How does a small protein hold a surface where acidic side chains, exposed backbone and small greasy patches lie side by side? That is the problem posed by one face of a response regulator receiver domain from Paracoccaceae, a member of a family that carries signals in bacterial two-component systems. The binder is a nanobody, a single antibody domain that reaches its target mostly through three loops, CDR1, CDR2 and CDR3. The structures, contacts and changes in binding described here all come from computation; none has been measured at the bench.

Target sequence: MSRLILIVEDEILVGLDLSEALHEAGFRTRLARDMFSALRIALEDTVDLATMDVNLAHDTDGVETAIRLRQAHDVPSVFVSASLDGKTRERAQASGPVGFLDKPVATQQLVGVVTRYLAQADAAGPRA

Starting nanobody: EVQLVESGGGLVQAGGSLRLSCAASGSITNIAISRWYRQAPGKQRELVASIFRDGMLDYVDSVKGRFTISRDNAENTLYLQMNSLKPEDTAVYYCWDRVRGNPPRNYWGQGTQVTVSS

Structure prediction before any mutation:
Amino acid sequence: MSRLILIVEDEILVGLDLSEALHEAGFRTRLARDMFSALRIALEDTVDLATMDVNLAHDTDGVETAIRLRQAHDVPSVFVSASLDGKTRERAQASGPVGFLDKPVATQQLVGVVTRYLAQADAAGPRA
Amino acid sequence: EVQLVESGGGLVQAGGSLRLSCAASGSITNIAISRWYRQAPGKQRELVASIFRDGMLDYVDSVKGRFTISRDNAENTLYLQMNSLKPEDTAVYYCWDRVRGNPPRNYWGQGTQVTVSS
Repeated sequence: MSRLILIVEDEILVGLDLSEALHEAGFRTRLARDMFSALRIALEDTVDLATMDVNLAHDTDGVETAIRLRQAHDVPSVFVSASLDGKTRERAQASGPVGFLDKPVATQQLVGVVTRYLAQADAAGPRA
Repeated sequence: EVQLVESGGGLVQAGGSLRLSCAASGSITNIAISRWYRQAPGKQRELVASIFRDGMLDYVDSVKGRFTISRDNAENTLYLQMNSLKPEDTAVYYCWDRVRGNPPRNYWGQGTQVTVSS
């Protein structure tokens, strides 16, 4: 079963661009525009990783969303942000982040980070 | 290394019951989530039930009140009690565990056939 990437992004065109790139790489995707949608999707489906915009609409906290996804569902996050100050980066550590990427990020760079990270879970050899 | 093995499937008449079991072949710790999925012929695999580390349970609407997911932590075995079975429950049933980690690891069983005759 192909891996599911949850895209947490309130800008629809950005979310669709990421979704297209991840689909081309063989992933399934679902888009959430806020924390409650993200948590509901993680409850309903098997989410393997989230891409997380730090600043979501209506003062929704992307860092808090990532922390809750990790604590409740063990879903790790790659953060994507235009600017990430040291205090926010420190708070994000509680989510066990996969990485931090500055906007504008090339979609293939994000796909590379996602692919490389998740491949580590497949590293167990059959009989080595 | 770790393999999940389902058992308890079979043929049953509508209205009957089955209990599915899923046991790990090796040591497995730090399970965050366990789930049952099913796949009927010609259909996509669908989530049936989840049990979380904190004991929270979730079910797809079509099985609520009829199926019960549980886990015996001492035996490290996941169960699905299926009551009031209907022909539309006919499918291959798969267990799935998510183990905490960085990255988290997922383990799948091979599946067990459940066939419900009318």

Residues are numbered sequentially along each chain, so the nanobody numbers do not follow an antibody scheme. The target site gathers residues 42–48, 70–76 and 117–128, along with M1. It offers acids at D45, D48, D74 and D122, bases at R70 and R127, an aromatic ring at Y117, and hydrophobic side chains such as L43. Each design below changes the best design so far, beginning with the starting nanobody.

The first design carries the mutation G101Y, in CDR3. It comes out ahead in the prediction and becomes the best design so far. G101 makes backbone hydrogen bonds to the target's R70 and D74; Y101 has no steady target contact in this model. Elsewhere, the binder's A32 now packs against D74. That small gain hardly accounts for the result, and the contacts leave the benefit of the tyrosine unexplained.

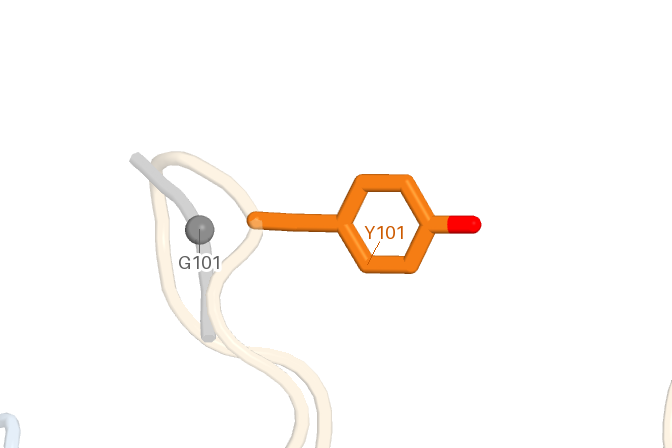
Close-up of G101Y, with the old side chain in gray and the new one in orange; target residues are blue in these views, but none is close enough to be drawn here. Each close-up shows one of several predicted models, with close polar atoms joined by dashes; the discussion ignores those that don't recur across predictions.

The next design pairs F52Y in CDR2 with V99P in CDR3. The pair is predicted to weaken binding greatly, so the best design so far stands. F52 had been packing against the target's L43 and H73, while V99 made only slight contact with D74. With both mutations in place, the model no longer settles on a reliable placement. Tyrosine adds a polar group to a greasy contact and proline restricts the backbone, so either could plausibly do harm; the pair cannot say which does.

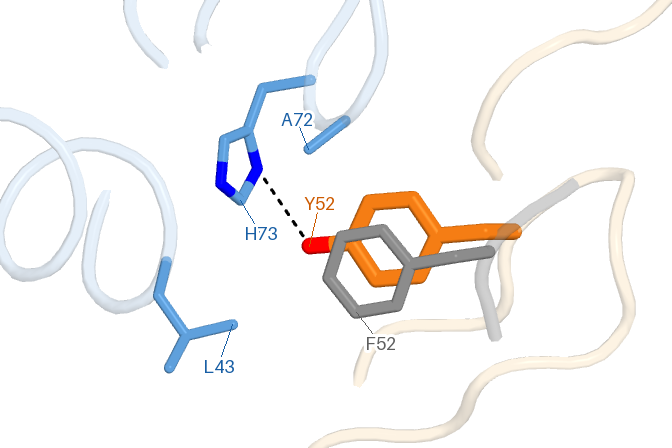
Close-up of F52Y, with the target's L43, A72 and H73.

Two CDR3 mutations, P103K and R105H, come together in the following design. It falls far behind in the prediction and is not carried forward. P103 packs on the target's Y117 and Q120, whereas R105 has no steady contact at this stage. The changed loop yields no dependable bound arrangement. A charged lysine is probably a poor substitute for a compact, nonpolar proline beside an aromatic ring, but the histidine may share the blame.

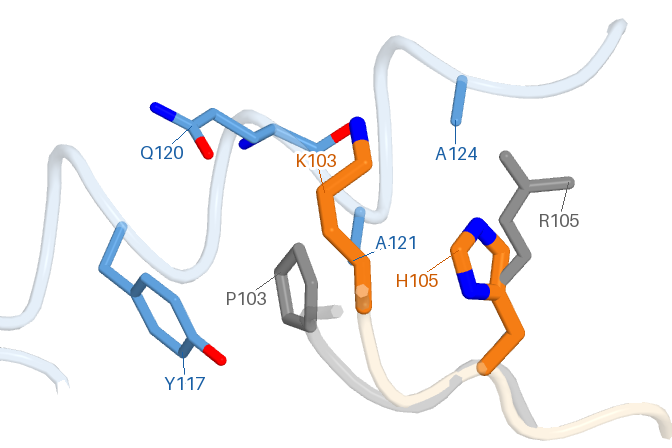
Close-up of P103K and R105H, laid onto the earlier design's pose, with the target's Y117, Q120, A121 and A124.

R98T, also in CDR3, is tested alone. Binding is predicted to weaken greatly, and the mutation is dropped. R98 is a busy residue: its side chain hydrogen-bonds to the backbone of the target's V47 and H73, forms a salt bridge with D48, and packs on D74. With threonine, the model finds no convincing way to dock the nanobody. The likely reason is that a short, neutral side chain can supply neither the reach nor the positive charge of arginine.

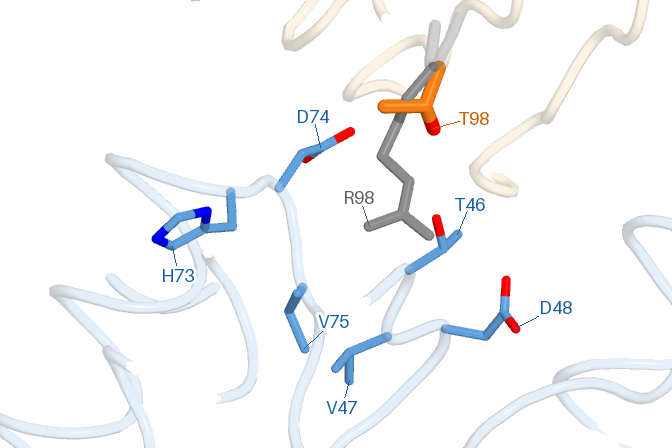
Close-up of R98T, laid onto the earlier design's pose, with the target's T46, V47, D48, H73, D74 and V75.

Position 103 returns with P103T, this time with no companion. The design comes out far behind in the prediction, leaving the best design so far unchanged. The proline's packing against Y117 and Q120 is again what is at stake, and again the placement becomes unreliable. Threonine is small like proline but more polar and without its ring, which may make it a weaker partner for this surface.

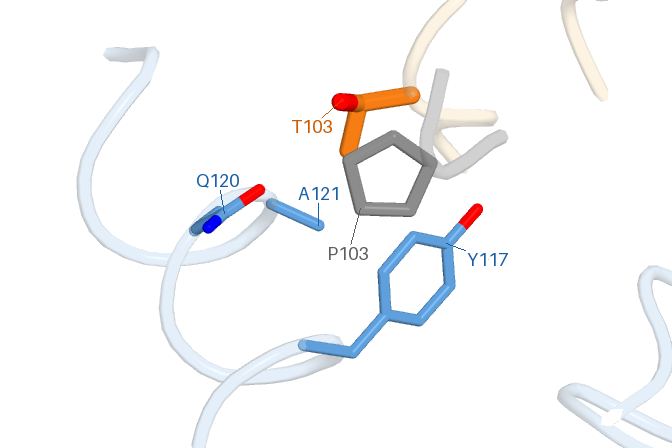
Close-up of P103T, laid onto the earlier design's pose, with the target's Y117, Q120 and A121.

In CDR2, F52M replaces an aromatic ring with a flexible, unbranched side chain. It comes out far ahead in the prediction and is carried forward. F52 packed on the target's L43 and H73; M52 packs on A72 instead. Around it, the binder's R35 now packs on L43, and the backbone of R100 gains a hydrogen bond to R127. Y37 exchanges its hydrogen bond to T46 for packing against the same residue. A slimmer side chain at 52 may allow this broader set of contacts.

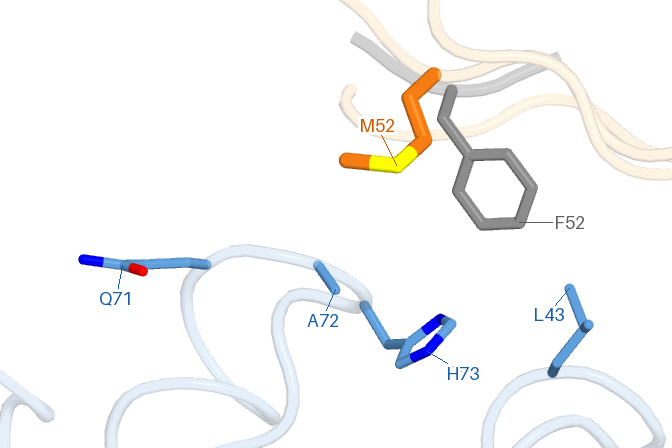
Close-up of F52M, with the target's L43, Q71, A72 and H73.

D54S changes another CDR2 residue, exchanging an acid for a small, neutral side chain. The design is predicted to bind about as well as its parent, and the best design so far is kept. Neither D54 nor S54 has a steady target contact, which fits the lack of any real change.

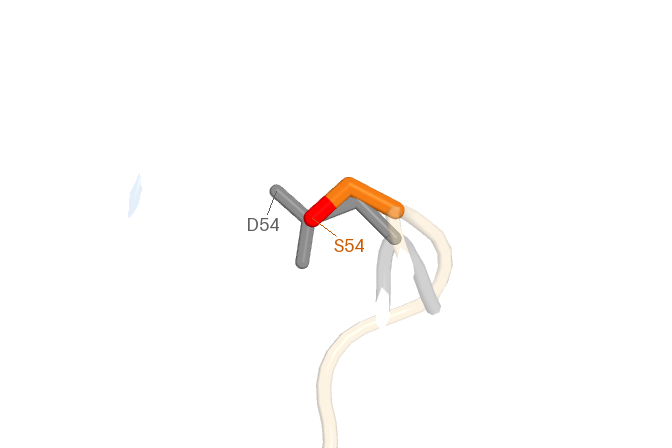
Close-up of D54S, with no target residue close enough to be drawn.

Two CDR2 mutations, M52H and D58T, make up the next design. Together they are predicted to strengthen binding, and both are carried forward. M52 packed on the target's A72; H52 keeps that packing and adds a side-chain hydrogen bond to the backbone of Q71. At position 58, both the aspartate and the threonine pack on L43. The new hydrogen bond may help, as may removing a negative charge from beside a leucine, but the two effects are not separated.

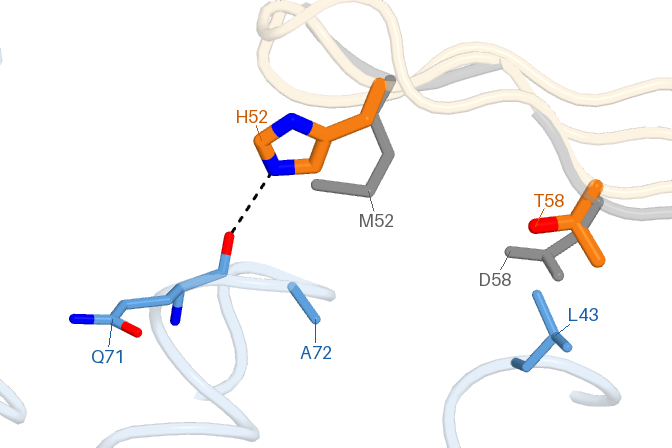
Close-up of M52H and D58T, with the target's L43, Q71 and A72.

R35G, in CDR1, strips away an entire side chain. The prediction puts this design far behind, and the arginine is retained. R35 hydrogen-bonds through its side chain to the backbone of the target's A42, L43 and D45, and to H73, while also packing on L43. Glycine has no side chain to offer in return, and the modelled complex loses its well-defined arrangement. The loss of so many polar contacts is a plausible cause.

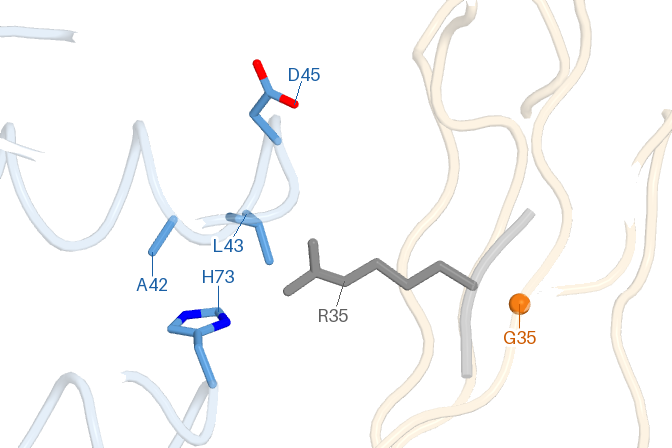
Close-up of R35G, with the target's A42, L43, D45 and H73.

P103L exchanges one nonpolar CDR3 side chain for another. It is nevertheless predicted to weaken binding greatly, and it is set aside. In the best design so far, P103 packs on the target's Y117, L118 and Q120; with leucine, no trustworthy pose emerges. Since leucine is greasy too, hydrophobicity alone seems insufficient here, and proline's compact, rigid ring may matter.

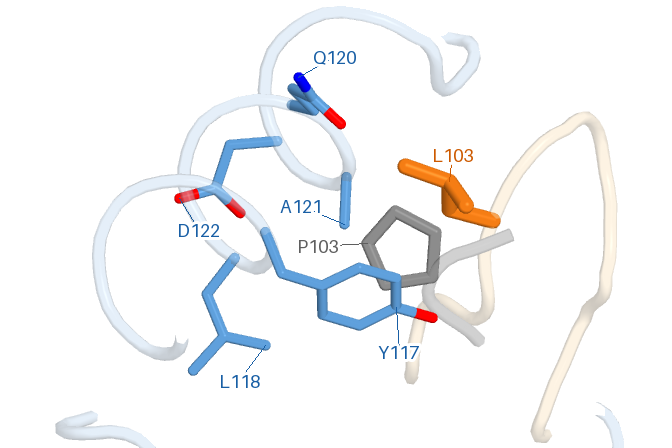
Close-up of P103L, with the target's Y117, L118, Q120, A121 and D122.

At position 52, H52W introduces a large aromatic side chain. This design lands far behind in the prediction and is not kept. H52 packs on the target's A72 and hydrogen-bonds to the backbone of Q71. W52 instead packs on L43 and H73 and hydrogen-bonds to the backbone of A72. The whole pose shifts: R35 loses its packing on L43 and its hydrogen bonds to H73 and the backbone of L43. New contacts to T46 from R35 and Y37, and to M1 from R45, do not compensate. Tryptophan's bulk is the probable trouble.

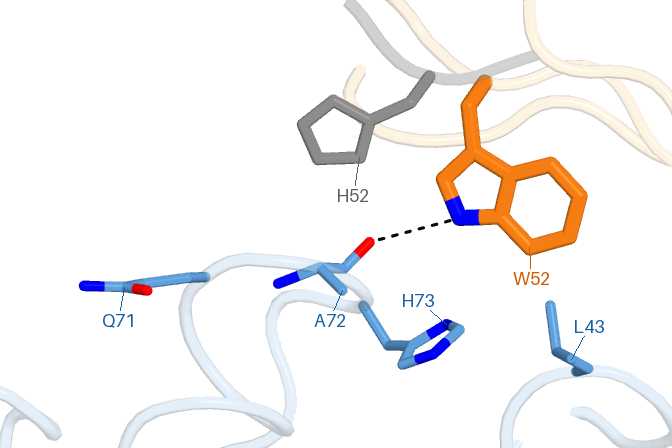
Close-up of H52W, with the target's L43, Q71, A72 and H73.

T29L, in CDR1, trades a polar side chain for a greasy one. Its predicted binding is essentially unchanged, so the best design so far remains in place. Both T29 and L29 only graze the target's P126. With so little contact on either side of the change, the extra hydrophobicity probably has little to act on.

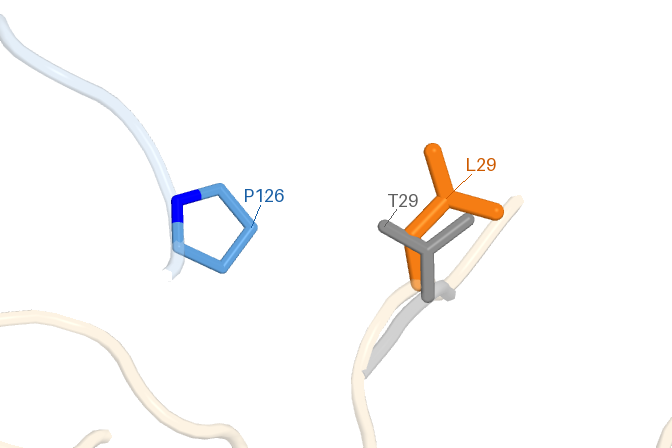
Close-up of T29L, with the target's P126.

Position 35 is probed again by R35V, which puts a nonpolar side chain where the arginine was. Binding is predicted to weaken greatly, and the arginine stays. Valine could in principle offer some packing near the target's L43, but it cannot replace the hydrogen bonds to H73 and to the backbone of A42, L43 and D45. The model gives no secure placement, consistent with a need for arginine's polar reach.

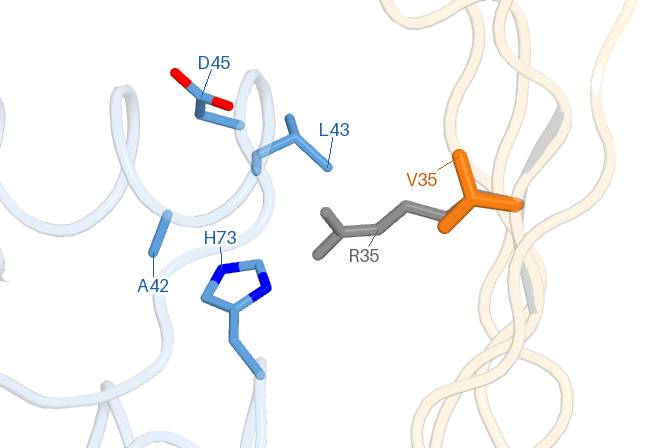
Close-up of R35V, laid onto the earlier design's pose, with the target's A42, L43, D45 and H73.

R105Y swaps a charged CDR3 side chain for an aromatic one. It comes out behind in the prediction, though not by the widest margin, and is not carried forward. R105 forms a salt bridge with the target's D122; Y105 packs on G125 and P126 instead. The neighboring R100 also moves, giving up hydrogen bonds to R127 and A128 for a salt bridge with D74, while coming close to the like charge of R70. Losing the charge pairing with D122 may explain part of the cost.

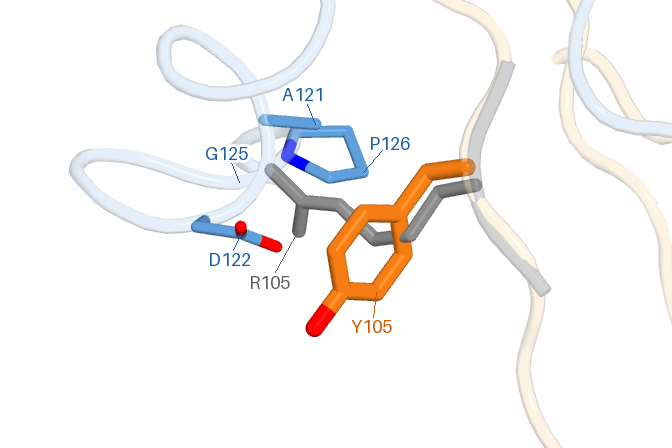
Close-up of R105Y, with the target's A121, D122, G125 and P126.

With R98H, CDR3's arginine gives way to a shorter side chain that can still form hydrogen bonds. The design is far behind in the prediction, and R98 is retained. In the best design so far, that arginine hydrogen-bonds to the backbone of the target's V47, H73 and D74 and packs on D74. Histidine does not preserve a confidently modelled interface, perhaps because it is shorter and less reliably charged.

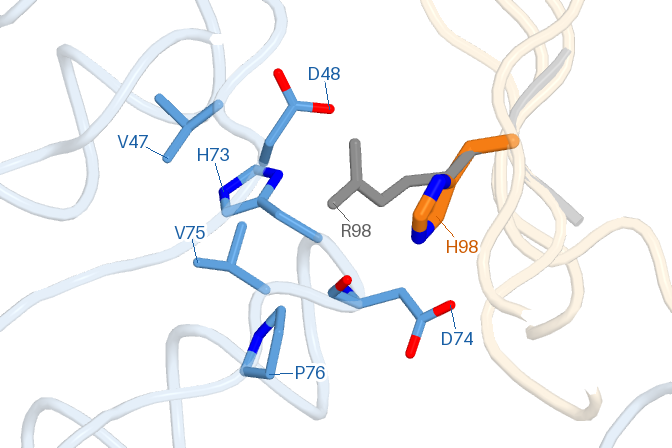
Close-up of R98H, laid onto the earlier design's pose, with the target's V47, D48, H73, D74, V75 and P76.

R98L tests a greasy side chain at the same place. It too is predicted to weaken binding greatly, and the best design so far is unchanged. The arginine's contacts with V47, H73 and D74 are mainly polar, and leucine's side chain can form no hydrogen bonds. That mismatch is a reasonable explanation for the loss of a credible pose.

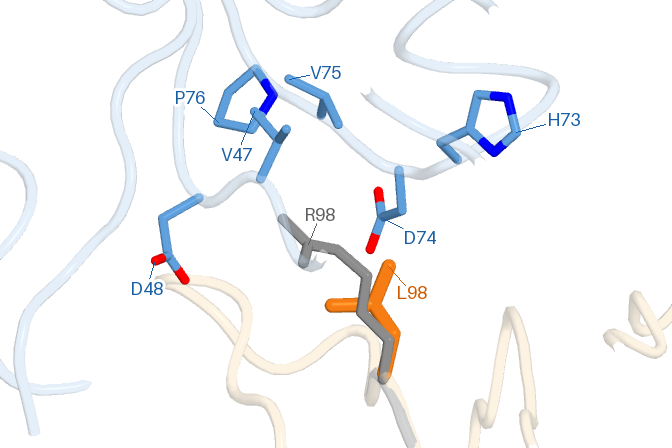
Close-up of R98L, laid onto the earlier design's pose, with the target's V47, D48, H73, D74, V75 and P76.

I33Y, in CDR1, replaces a branched nonpolar residue with a larger aromatic one. The prediction places it far behind, and I33 is kept. Yet both side chains pack on the target's H73, and the binder's N30 even gains packing against R127 and A128. The listed contacts therefore do not explain the drop; tyrosine's added size or polar group could be poorly tolerated, but that remains a guess.

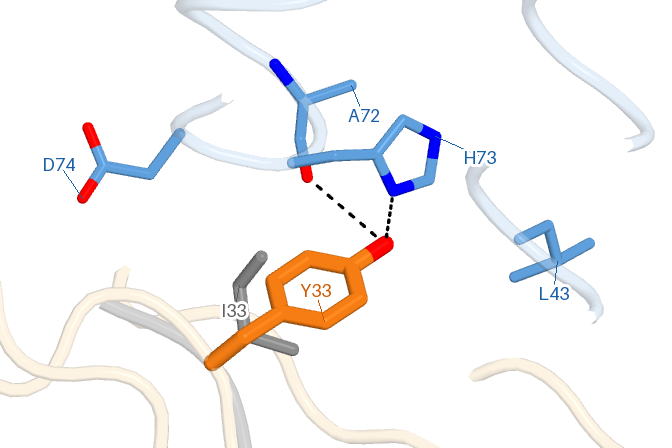
Close-up of I33Y, with the target's L43, A72, H73 and D74.

H52F puts phenylalanine at position 52, now alongside the other mutations already carried forward. It is predicted to weaken binding greatly, and H52 remains. The histidine's hydrogen bond to the backbone of the target's Q71 and its packing on A72 give way to packing on H73. R35 also loses its packing on L43 and its hydrogen bond to that residue's backbone, while Y37 no longer packs on T46. N30 gains contact with R127. The loss of polar contacts is a likely contributor.

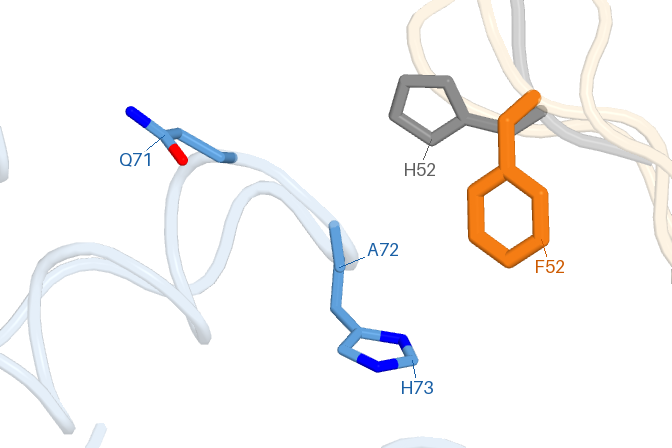
Close-up of H52F, with the target's Q71, A72 and H73.

The overall best is thus the design carrying G101Y, F52H and D58T relative to the start, and it is predicted to bind far more strongly than the starting nanobody.

Final nanobody: EVQLVESGGGLVQAGGSLRLSCAASGSITNIAISRWYRQAPGKQRELVASIHRDGMLTYVDSVKGRFTISRDNAENTLYLQMNSLKPEDTAVYYCWDRVRYNPPRNYWGQGTQVTVSS

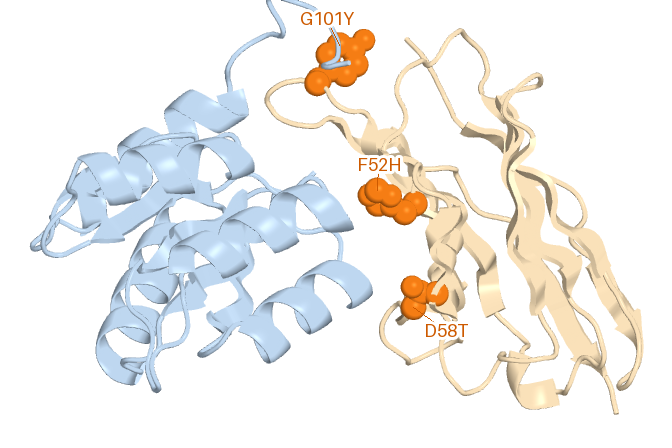
The whole final complex, with the target in pale blue, the binder in pale orange, and the side chains that differ from the start shown as orange spheres.

What the predictions favor is a binder that meets this target's exposed backbone and acids with well-placed polar side chains, and its small nonpolar patches with compact ones. Positions 35 and 98 carry much of the interface, and both call for arginine. At 35, neither glycine nor valine suffices; at 98, threonine, histidine and leucine all fall far behind. Position 103 favors proline against Y117, L118 and Q120: threonine and leucine each fail alone, and lysine fails in company with another mutation.

Position 52 suits a side chain that can pack on A72 without disturbing R35. Methionine does well there, and histidine, which also reaches the backbone of Q71, is in the best design, though its gain came together with D58T. Large aromatic side chains are best avoided at 52 in this setting. Position 33 favors isoleucine over tyrosine, for reasons the contacts leave open. At 105, arginine is preferred to tyrosine, probably for its charge pairing with D122. Tyrosine at 101 is favored over glycine; in the final model it packs on D122, G125 and P126, although no such contact was seen when it was introduced. Positions 29 and 54, with little or no target contact, offer little leverage in the changes tried.